# Tuning a minibinder against an SlmA-like protein

The surface this binder covers is a loop running into a helix, with a little of another helix at its edge. It mixes greasy side chains with polar and charged ones, and belongs to a Tetracyclin repressor SlmA-like C-terminal domain-containing protein.

The target sequence, which may be a single domain of that protein: MTTAAAELETEVRRLRIRIISLTTAQLDEAAPPAASRRAAIREALTEFSQVGSEARPVPELADQNLADQVVVLLEHGLRSARTLPEPDRENRIDTLTEAAVRLRRTLA

The starting design, an 86-residue minibinder: PTLLEQLIALAEEIAEKHANGIDDYELVGKFVEVLKRYIKENKSLTGESVSIYHGLIKTIKKYAKQGKMEETIYVIQVVVHRAVKQ

Structure prediction before any mutation:
């Protein structure tokens, strides 16, 4: 496991924990620049898919699935990046990590 | 193999076939049947978890009926991730 991969895995765990702690009311709260934490998460799911999964469709599921959707997309992006030669592999992982950190900070 | 191991293996086979251009909806049906058994036999599941799995089953069936295998696989992967984290 590379340092970049370990860092992304850490951010995935942090995001999962944060999202599962949010109540419906907290998901509805404004999270600028997003209209709500819910919107921020759904926008990030699209970004994770675009960066890591060739923009695979991201079906809208009930709120109770948001944390699992984040993990599935980021883990898929990590697996996909591992098929790339360097420096593309590390660049892709770092891009996913930056997106994950940005979401985590927005959800704070 | 355990029911969880069967779910993981089916999810992988469905995705692998799709990557090879084969959309095997009979395997999706088998995944749903194994998942129903998993829900019934796993005594540690809360009522909320059971409800979430049944919602995911409905969504899997919906996308499969529409012939949307990419969406179907995505939801299957969400199921497997949740089951592994239990």

The target's loop supplies R56, P57, V58, P59 and L61. Its following helix supplies Q64, N65, D68, Q69, V71, V72 and L73, while R16 comes from earlier in the chain. The binder meets this surface with its helices 3 and 4.

Nothing here is measured in an experiment: structures and binding outcomes alike are computational predictions. Each trial makes one or more substitutions in the parent, meaning the best design so far, and is compared with it.

## Trial 1: I52→L + R82→L

What do leucines do at position 52 in helix 3 and position 82 in helix 4?

Result: The variant scores far below the parent. L52 touches the target's Q64 just as isoleucine does. L82, however, gives up arginine's salt bridge to target D68 and its hydrogen bond to the Q64 backbone. That loss seems the likelier cause, though this pair alone cannot show it.

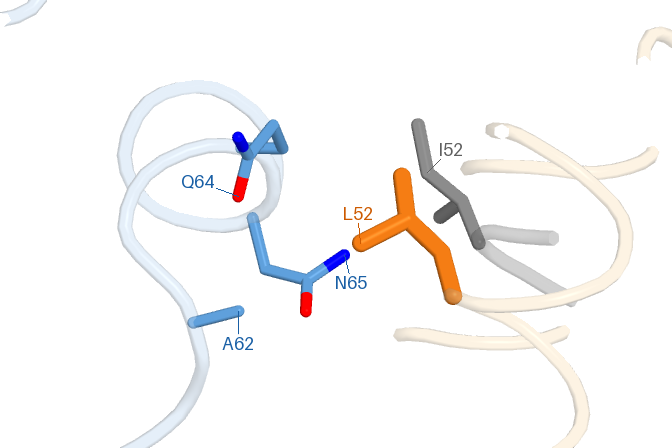
I52→L near target A62, Q64 and N65, with the old side chain gray, the new one orange and target residues blue. These views use one predicted model apiece and draw its polar contacts as dashes; some don't hold up in repeat predictions, and the text doesn't count them.

## Trial 2: Y63→F

What happens when this helix 3 tyrosine sheds its hydroxyl?

Result: The design is predicted to bind better and becomes the parent. Either ring rests against the target's P59, so the contacts do not explain the gain. Possibly a purely nonpolar ring is a better neighbor for proline's hydrocarbon surface.

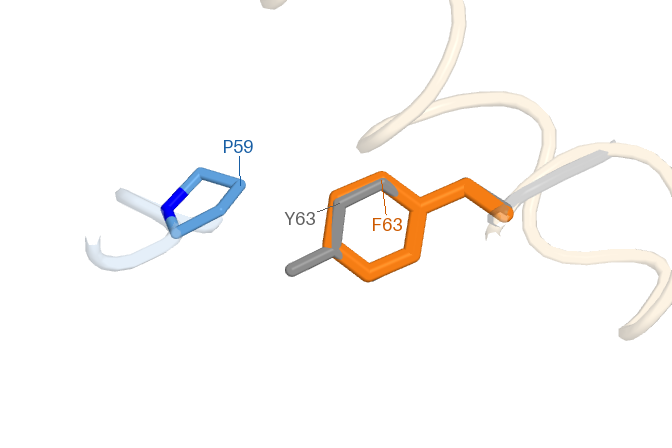
Y63→F beside the target's P59.

## Trial 3: Y74→R

How does arginine compare with tyrosine at this helix 4 position?

Result: Binding is predicted to be weaker. Tyrosine lies against target R56, P59, Q69, V72 and L73, spanning loop and helix, and hydrogen bonds to Q69. Arginine keeps only R56 and P59, and the binder's Q77 loses its hydrogen bond to R56. A flexible, charged chain probably fills this space less well than a ring.

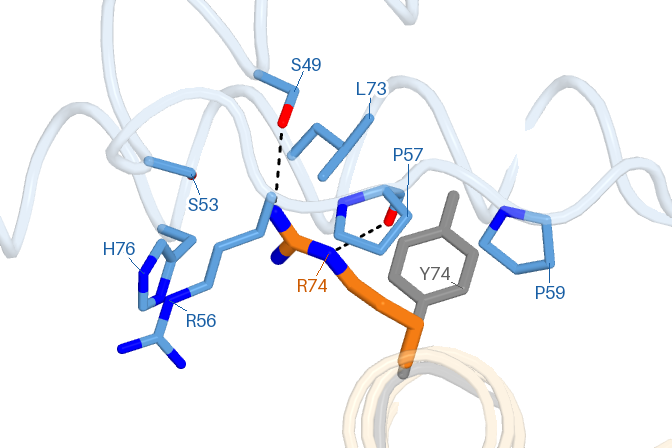
Y74→R among target residues including R56, P57, P59 and L73.

## Trial 4: K85→N

Does a shorter, neutral side chain near the end of helix 4 make a difference?

Result: The substitution is predicted to be tolerated, with no clear gain, so the parent stays. Lysine leans on the target's R16, whereas asparagine only grazes it. This peripheral contact appears to contribute little.

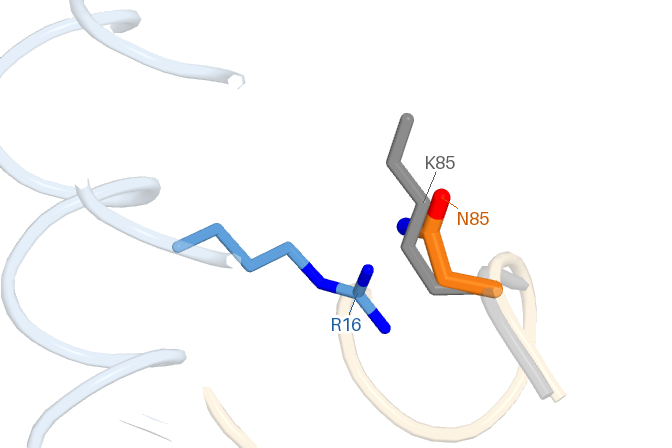
K85→N next to the target's R16.

## Trial 5: Y74→K + Q77→E

What follows from adding a positive and a negative charge to helix 4?

Result: The pair scores far below the parent. In the parent, Y74 bridges the target's loop and helix, while Q77 hydrogen bonds to target R56 and touches V72. The variant cannot be placed reliably on the target, so its contacts are unknown. Losing the ring plausibly contributes, as in trial 3, but E77 may share the blame.

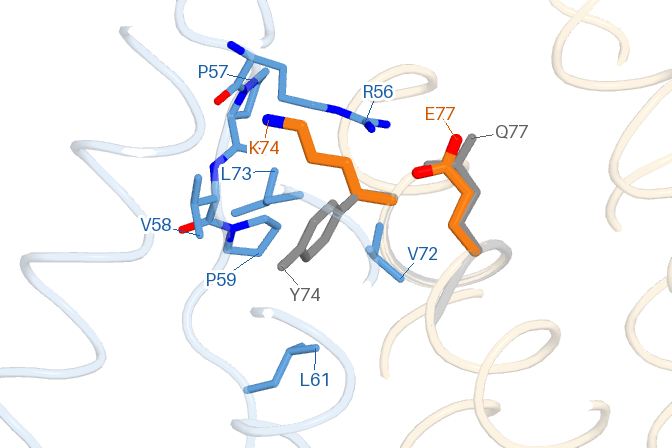
Y74→K + Q77→E laid onto the parent's pose, with target residues including R56, P59, V72 and L73.

## Trial 6: R82→L

How does leucine at position 82 fare on its own?

Result: It is predicted to bind far worse. Arginine's salt bridge to target D68 and hydrogen bond to the Q64 backbone give way to a faint touch on D68. Leucine's side chain has neither a charge nor a hydrogen bond donor, and this substitution could by itself account for trial 1.

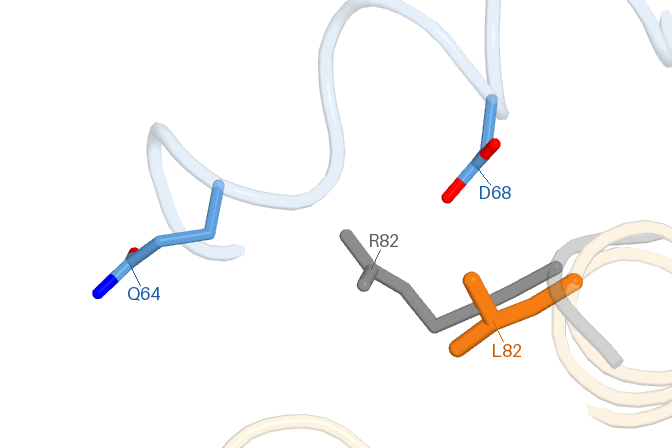
R82→L with the target's Q64 and D68.

## Trial 7: V78→E

What if this small, nonpolar helix 4 residue becomes an acid?

Result: The change is predicted to be very damaging. Valine nestles against the target's L61, but with glutamate no dependable binding arrangement emerges. A likely reason is that a longer, negatively charged side chain would be confined near both that leucine and the target's acidic D68.

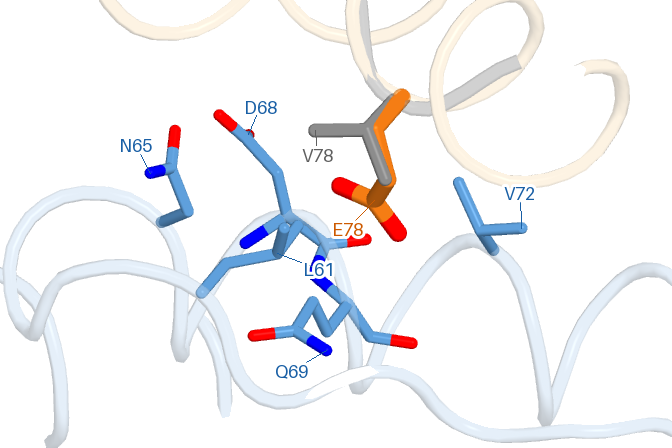
V78→E overlaid on the parent's pose, with target L61, N65, D68, Q69 and V72.

## Trial 8: F63→W

How does a larger aromatic ring do at position 63?

Result: The modelled interface deteriorates sharply. Tryptophan still meets the target's P59, and the binder's Y74 even gains contact with target V58, so the contacts offer no explanation. The double ring may simply be too bulky for this spot on helix 3.

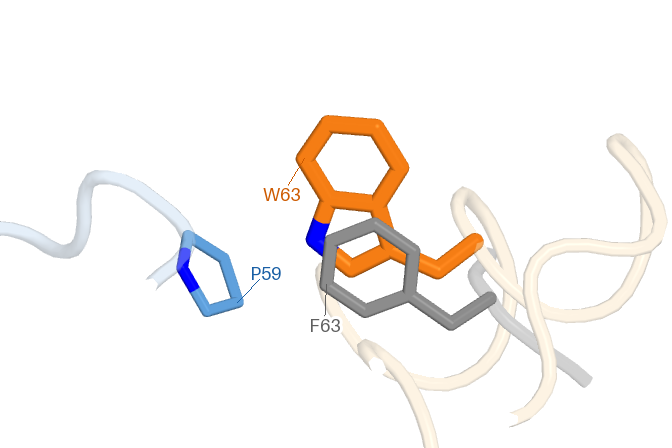
F63→W alongside the target's P59.

## Trial 9: V78→W

What does tryptophan do in place of valine at position 78?

Result: This variant falls far below the parent. Where valine sits against the target's L61, tryptophan leaves the binder without a trustworthy placement. Tryptophan is uncharged and largely hydrophobic, which suggests that size is a constraint here in its own right.

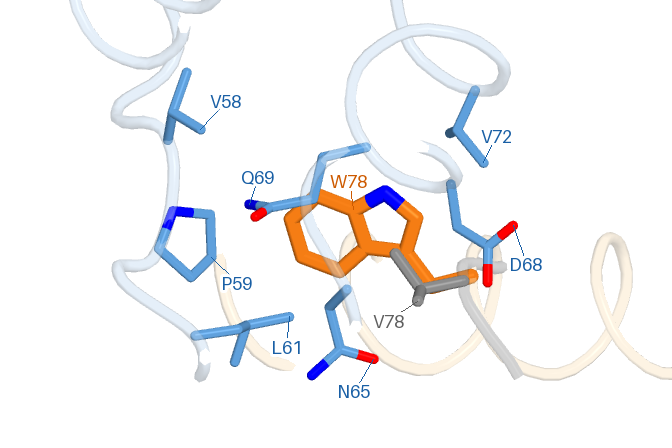
V78→W amid target V58, P59, L61, N65, D68, Q69 and V72.

## Trial 10: V79→T

Does exchanging a methyl for a hydroxyl matter one step further along helix 4?

Result: The substitution is predicted to be advantageous and is carried forward. Neither valine nor the similarly shaped threonine makes lasting contact with the target, so contacts cannot account for it. An indirect effect on how helix 4 sits is possible.

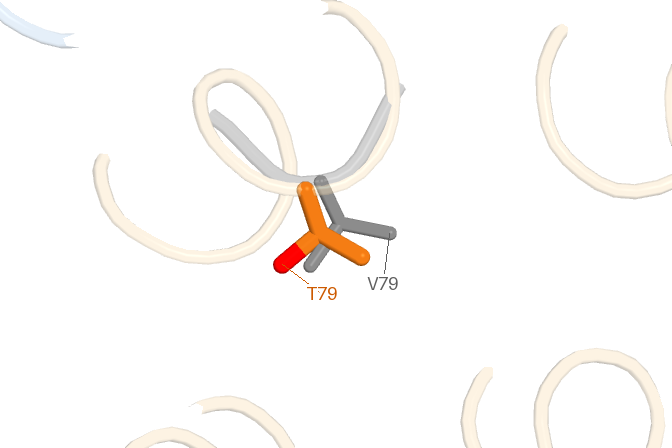
V79→T, with no target residue close enough to be drawn.

## Trial 11: Y74→F + R82→K

What comes of two conservative substitutions in helix 4, one keeping a ring and the other a positive charge?

Result: The design is predicted to bind far more tightly, and both substitutions enter the parent. F74 gives up tyrosine's hydrogen bond to target Q69, but retains its packing partners and adds V58.

K82 preserves the salt bridge to target D68 and the hydrogen bond to the Q64 backbone. It also hydrogen bonds to N65, lies against D68 and forms a backbone hydrogen bond with it. Nearby, the binder's L56 and V78 reach target N65, and V78 meets D68 too. The binder seems to settle closer against the target helix, though neither substitution can be credited separately.

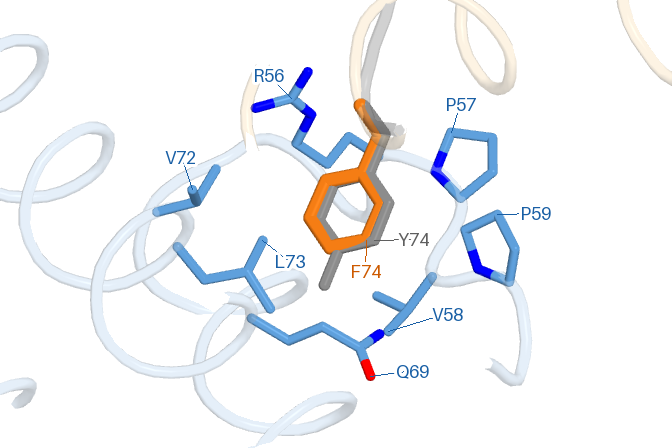
Y74→F surrounded by target R56, P57, V58, P59, Q69, V72 and L73.

## Trial 12: K82→H

How does histidine compare with lysine at position 82?

Result: Predicted binding is far weaker. Histidine hydrogen bonds to the target's D68, but the salt bridge and the bonds to Q64 and N65 disappear. Being shorter and mostly neutral, it probably cannot reproduce lysine's combination of reach and charge.

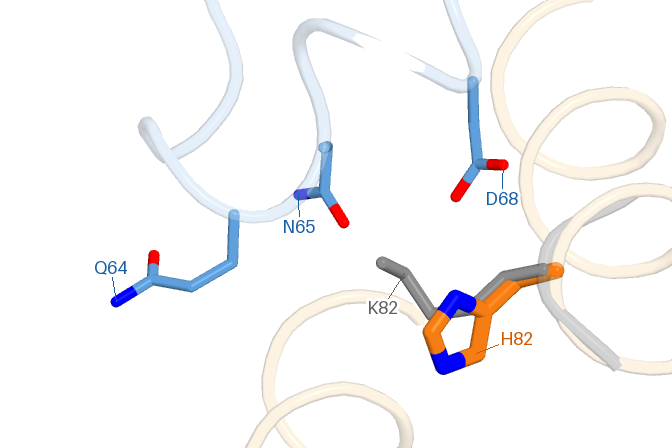
K82→H with target Q64, N65 and D68.

## Trial 13: E48→D

What is the effect of shortening an acidic side chain in helix 3?

Result: The variant scores about level with the parent and is not kept. Glutamate only brushes the target's Q64, and aspartate has no consistent partner on the target. There is apparently little interaction here to lose.

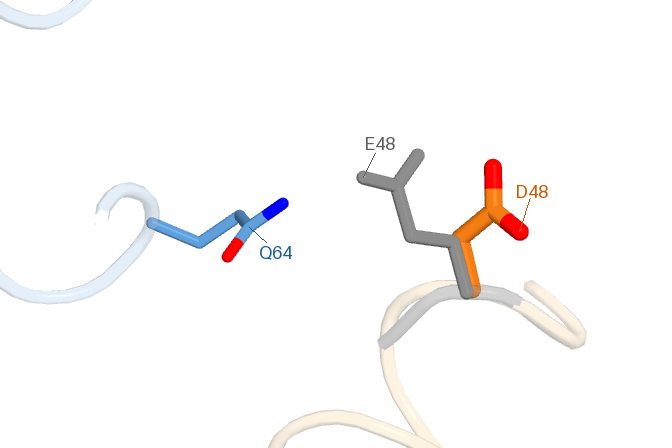
E48→D near the target's Q64.

## Trial 14: V75→M

What does a longer hydrophobic side chain bring to position 75 in helix 4?

Result: Predicted binding is essentially unchanged, and valine stays. Valine skims target P59 and L61, while methionine makes fuller contact with L61. The binder's E48 gains a hydrogen bond to target Q64, and its E70 a salt bridge to target R56. However, E70 and E71 leave the target's P57, and E71 also leaves P59, so gains and losses may cancel.

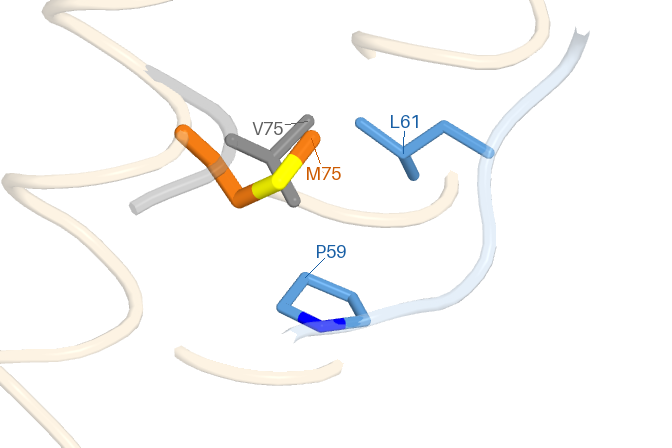
V75→M beside target P59 and L61.

## Trial 15: K82→Y

How does position 82 respond to a ring tipped with a hydroxyl?

Result: The modelled interface deteriorates greatly. Tyrosine lies against target D68 but makes none of lysine's hydrogen bonds and no salt bridge. The binder's Q77 also loses its bond to target R56. Together with leucine and histidine, this points to a need for a flexible, positive side chain.

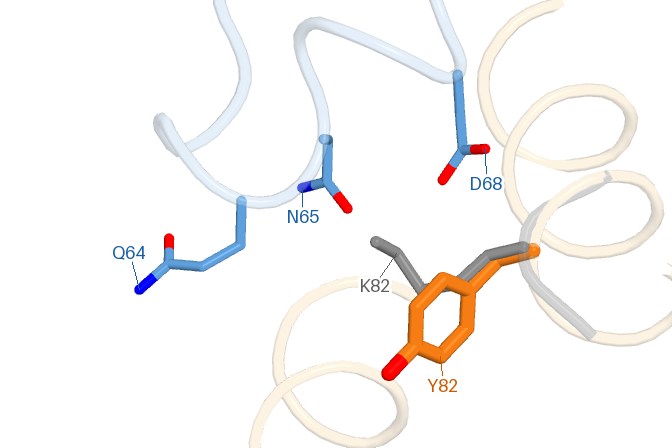
K82→Y next to target Q64, N65 and D68.

## Trial 16: E70→Y

What happens when an acid early in helix 4 becomes aromatic?

Result: The change is predicted to be tolerated, but it does not displace the parent. Glutamate touches the target's P57, whereas tyrosine touches R56. The binder's F74 and Q77 lose their hold on R56, while its E48, T59 and V75 gain contacts with target Q64, L61 and P59, respectively. This looks like an even trade.

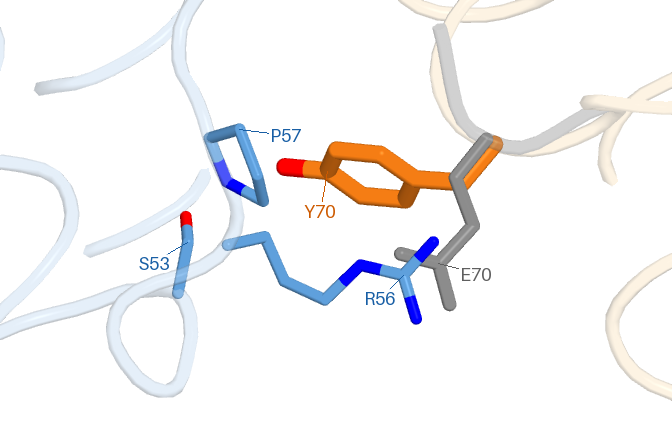
E70→Y with target S53, R56 and P57.

## Trial 17: F63→L + F74→H

What if the phenylalanines at positions 63 and 74 become leucine and histidine?

Result: The pair scores about the same as the parent, which is retained. L63 still covers the target's P59. H74 loses target R56 and V58, but keeps P59, Q69, V72 and L73 and hydrogen bonds to Q69. Target R56 exchanges its hydrogen bond with binder Q77 for a salt bridge with E70. A smaller ring seems able to do much of the job, at least alongside L63.

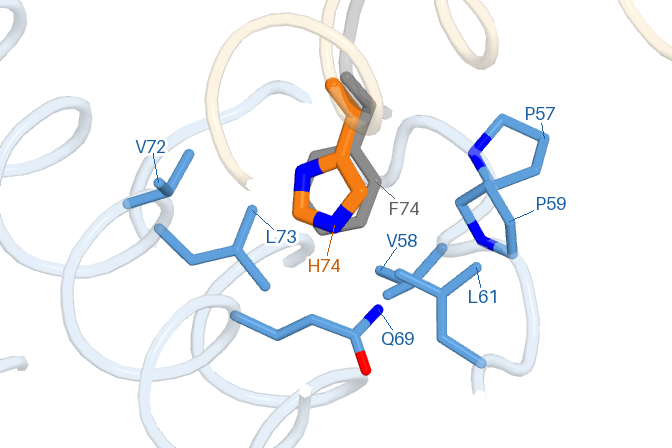
F74→H among target residues including P59, Q69, V72 and L73.

## Trial 18: V78→Y

How does tyrosine fare at position 78 in the current parent?

Result: It is predicted to bind far worse. Valine is enclosed by target L61, N65, D68 and Q69, and the tyrosine variant yields no convincing model of the complex. As with glutamate and tryptophan, the side chain probably needs more room than the site offers.

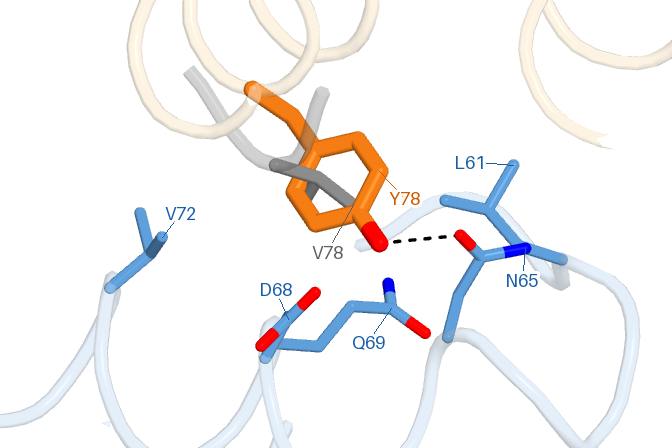
V78→Y with target L61, N65, D68, Q69 and V72.

## Trial 19: L56→F

What does a ring do in place of this helix 3 leucine?

Result: The substitution is predicted to be highly damaging. Both side chains touch the target's N65, but with phenylalanine the binder's V78 loses contact with target N65 and D68. The extra bulk may prop helix 4 away from the surface.

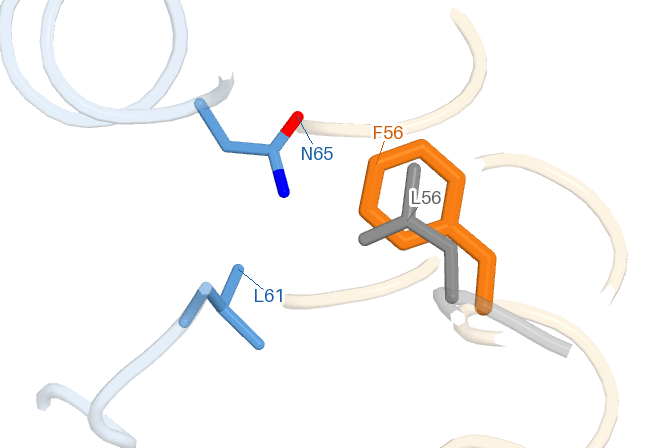
L56→F beside target L61 and N65.

## The design with Y63→F + Y74→F + V79→T + R82→K

The best design overall carries the substitutions from trials 2, 10 and 11. It scores far above the starting design, and its interface is predicted with confidence.

Its sequence: PTLLEQLIALAEEIAEKHANGIDDYELVGKFVEVLKRYIKENKSLTGESVSIYHGLIKTIKKFAKQGKMEETIFVIQVTVHKAVKQ

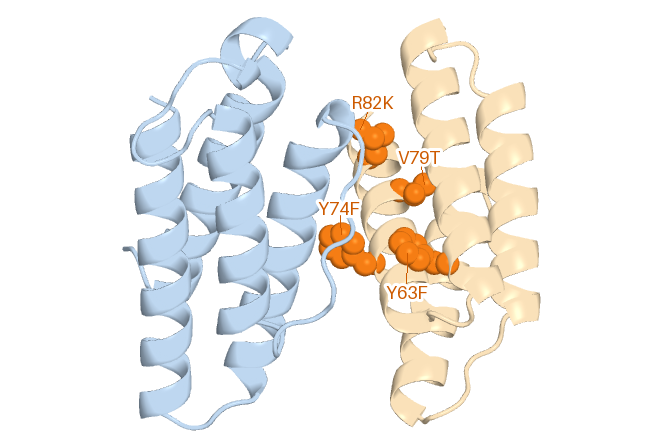
The whole final complex, with the target pale blue, the binder pale orange and side chains that differ from the start as orange spheres.

## What this target wants from a binder

The predictions favor an interface carried by binder positions 74, 78 and 82, along one face of helix 4. Position 74 suits a ring lying between the target's loop and helix, with phenylalanine in the best design. Position 78 suits a small hydrophobic residue, valine, beside target L61. Position 82 suits a flexible positive side chain that reaches target D68 and the Q64 backbone, and lysine paired with F74 scores best.

Around these, the models favor leucine at 56, a moderately sized nonpolar residue at 63 against target P59, and threonine at 79 for reasons the contacts leave open. The binder's Q77 and H81 hydrogen bond to target R56 and D68, respectively, though neither is tested alone. Positions 48, 70, 75 and 85 each tolerate the one alternative tried.

The predictions argue against removing the positive charge at 82, replacing the ring at 74 with a long basic chain, putting an acid at 78, or adding aromatic bulk at 56, 63 or 78.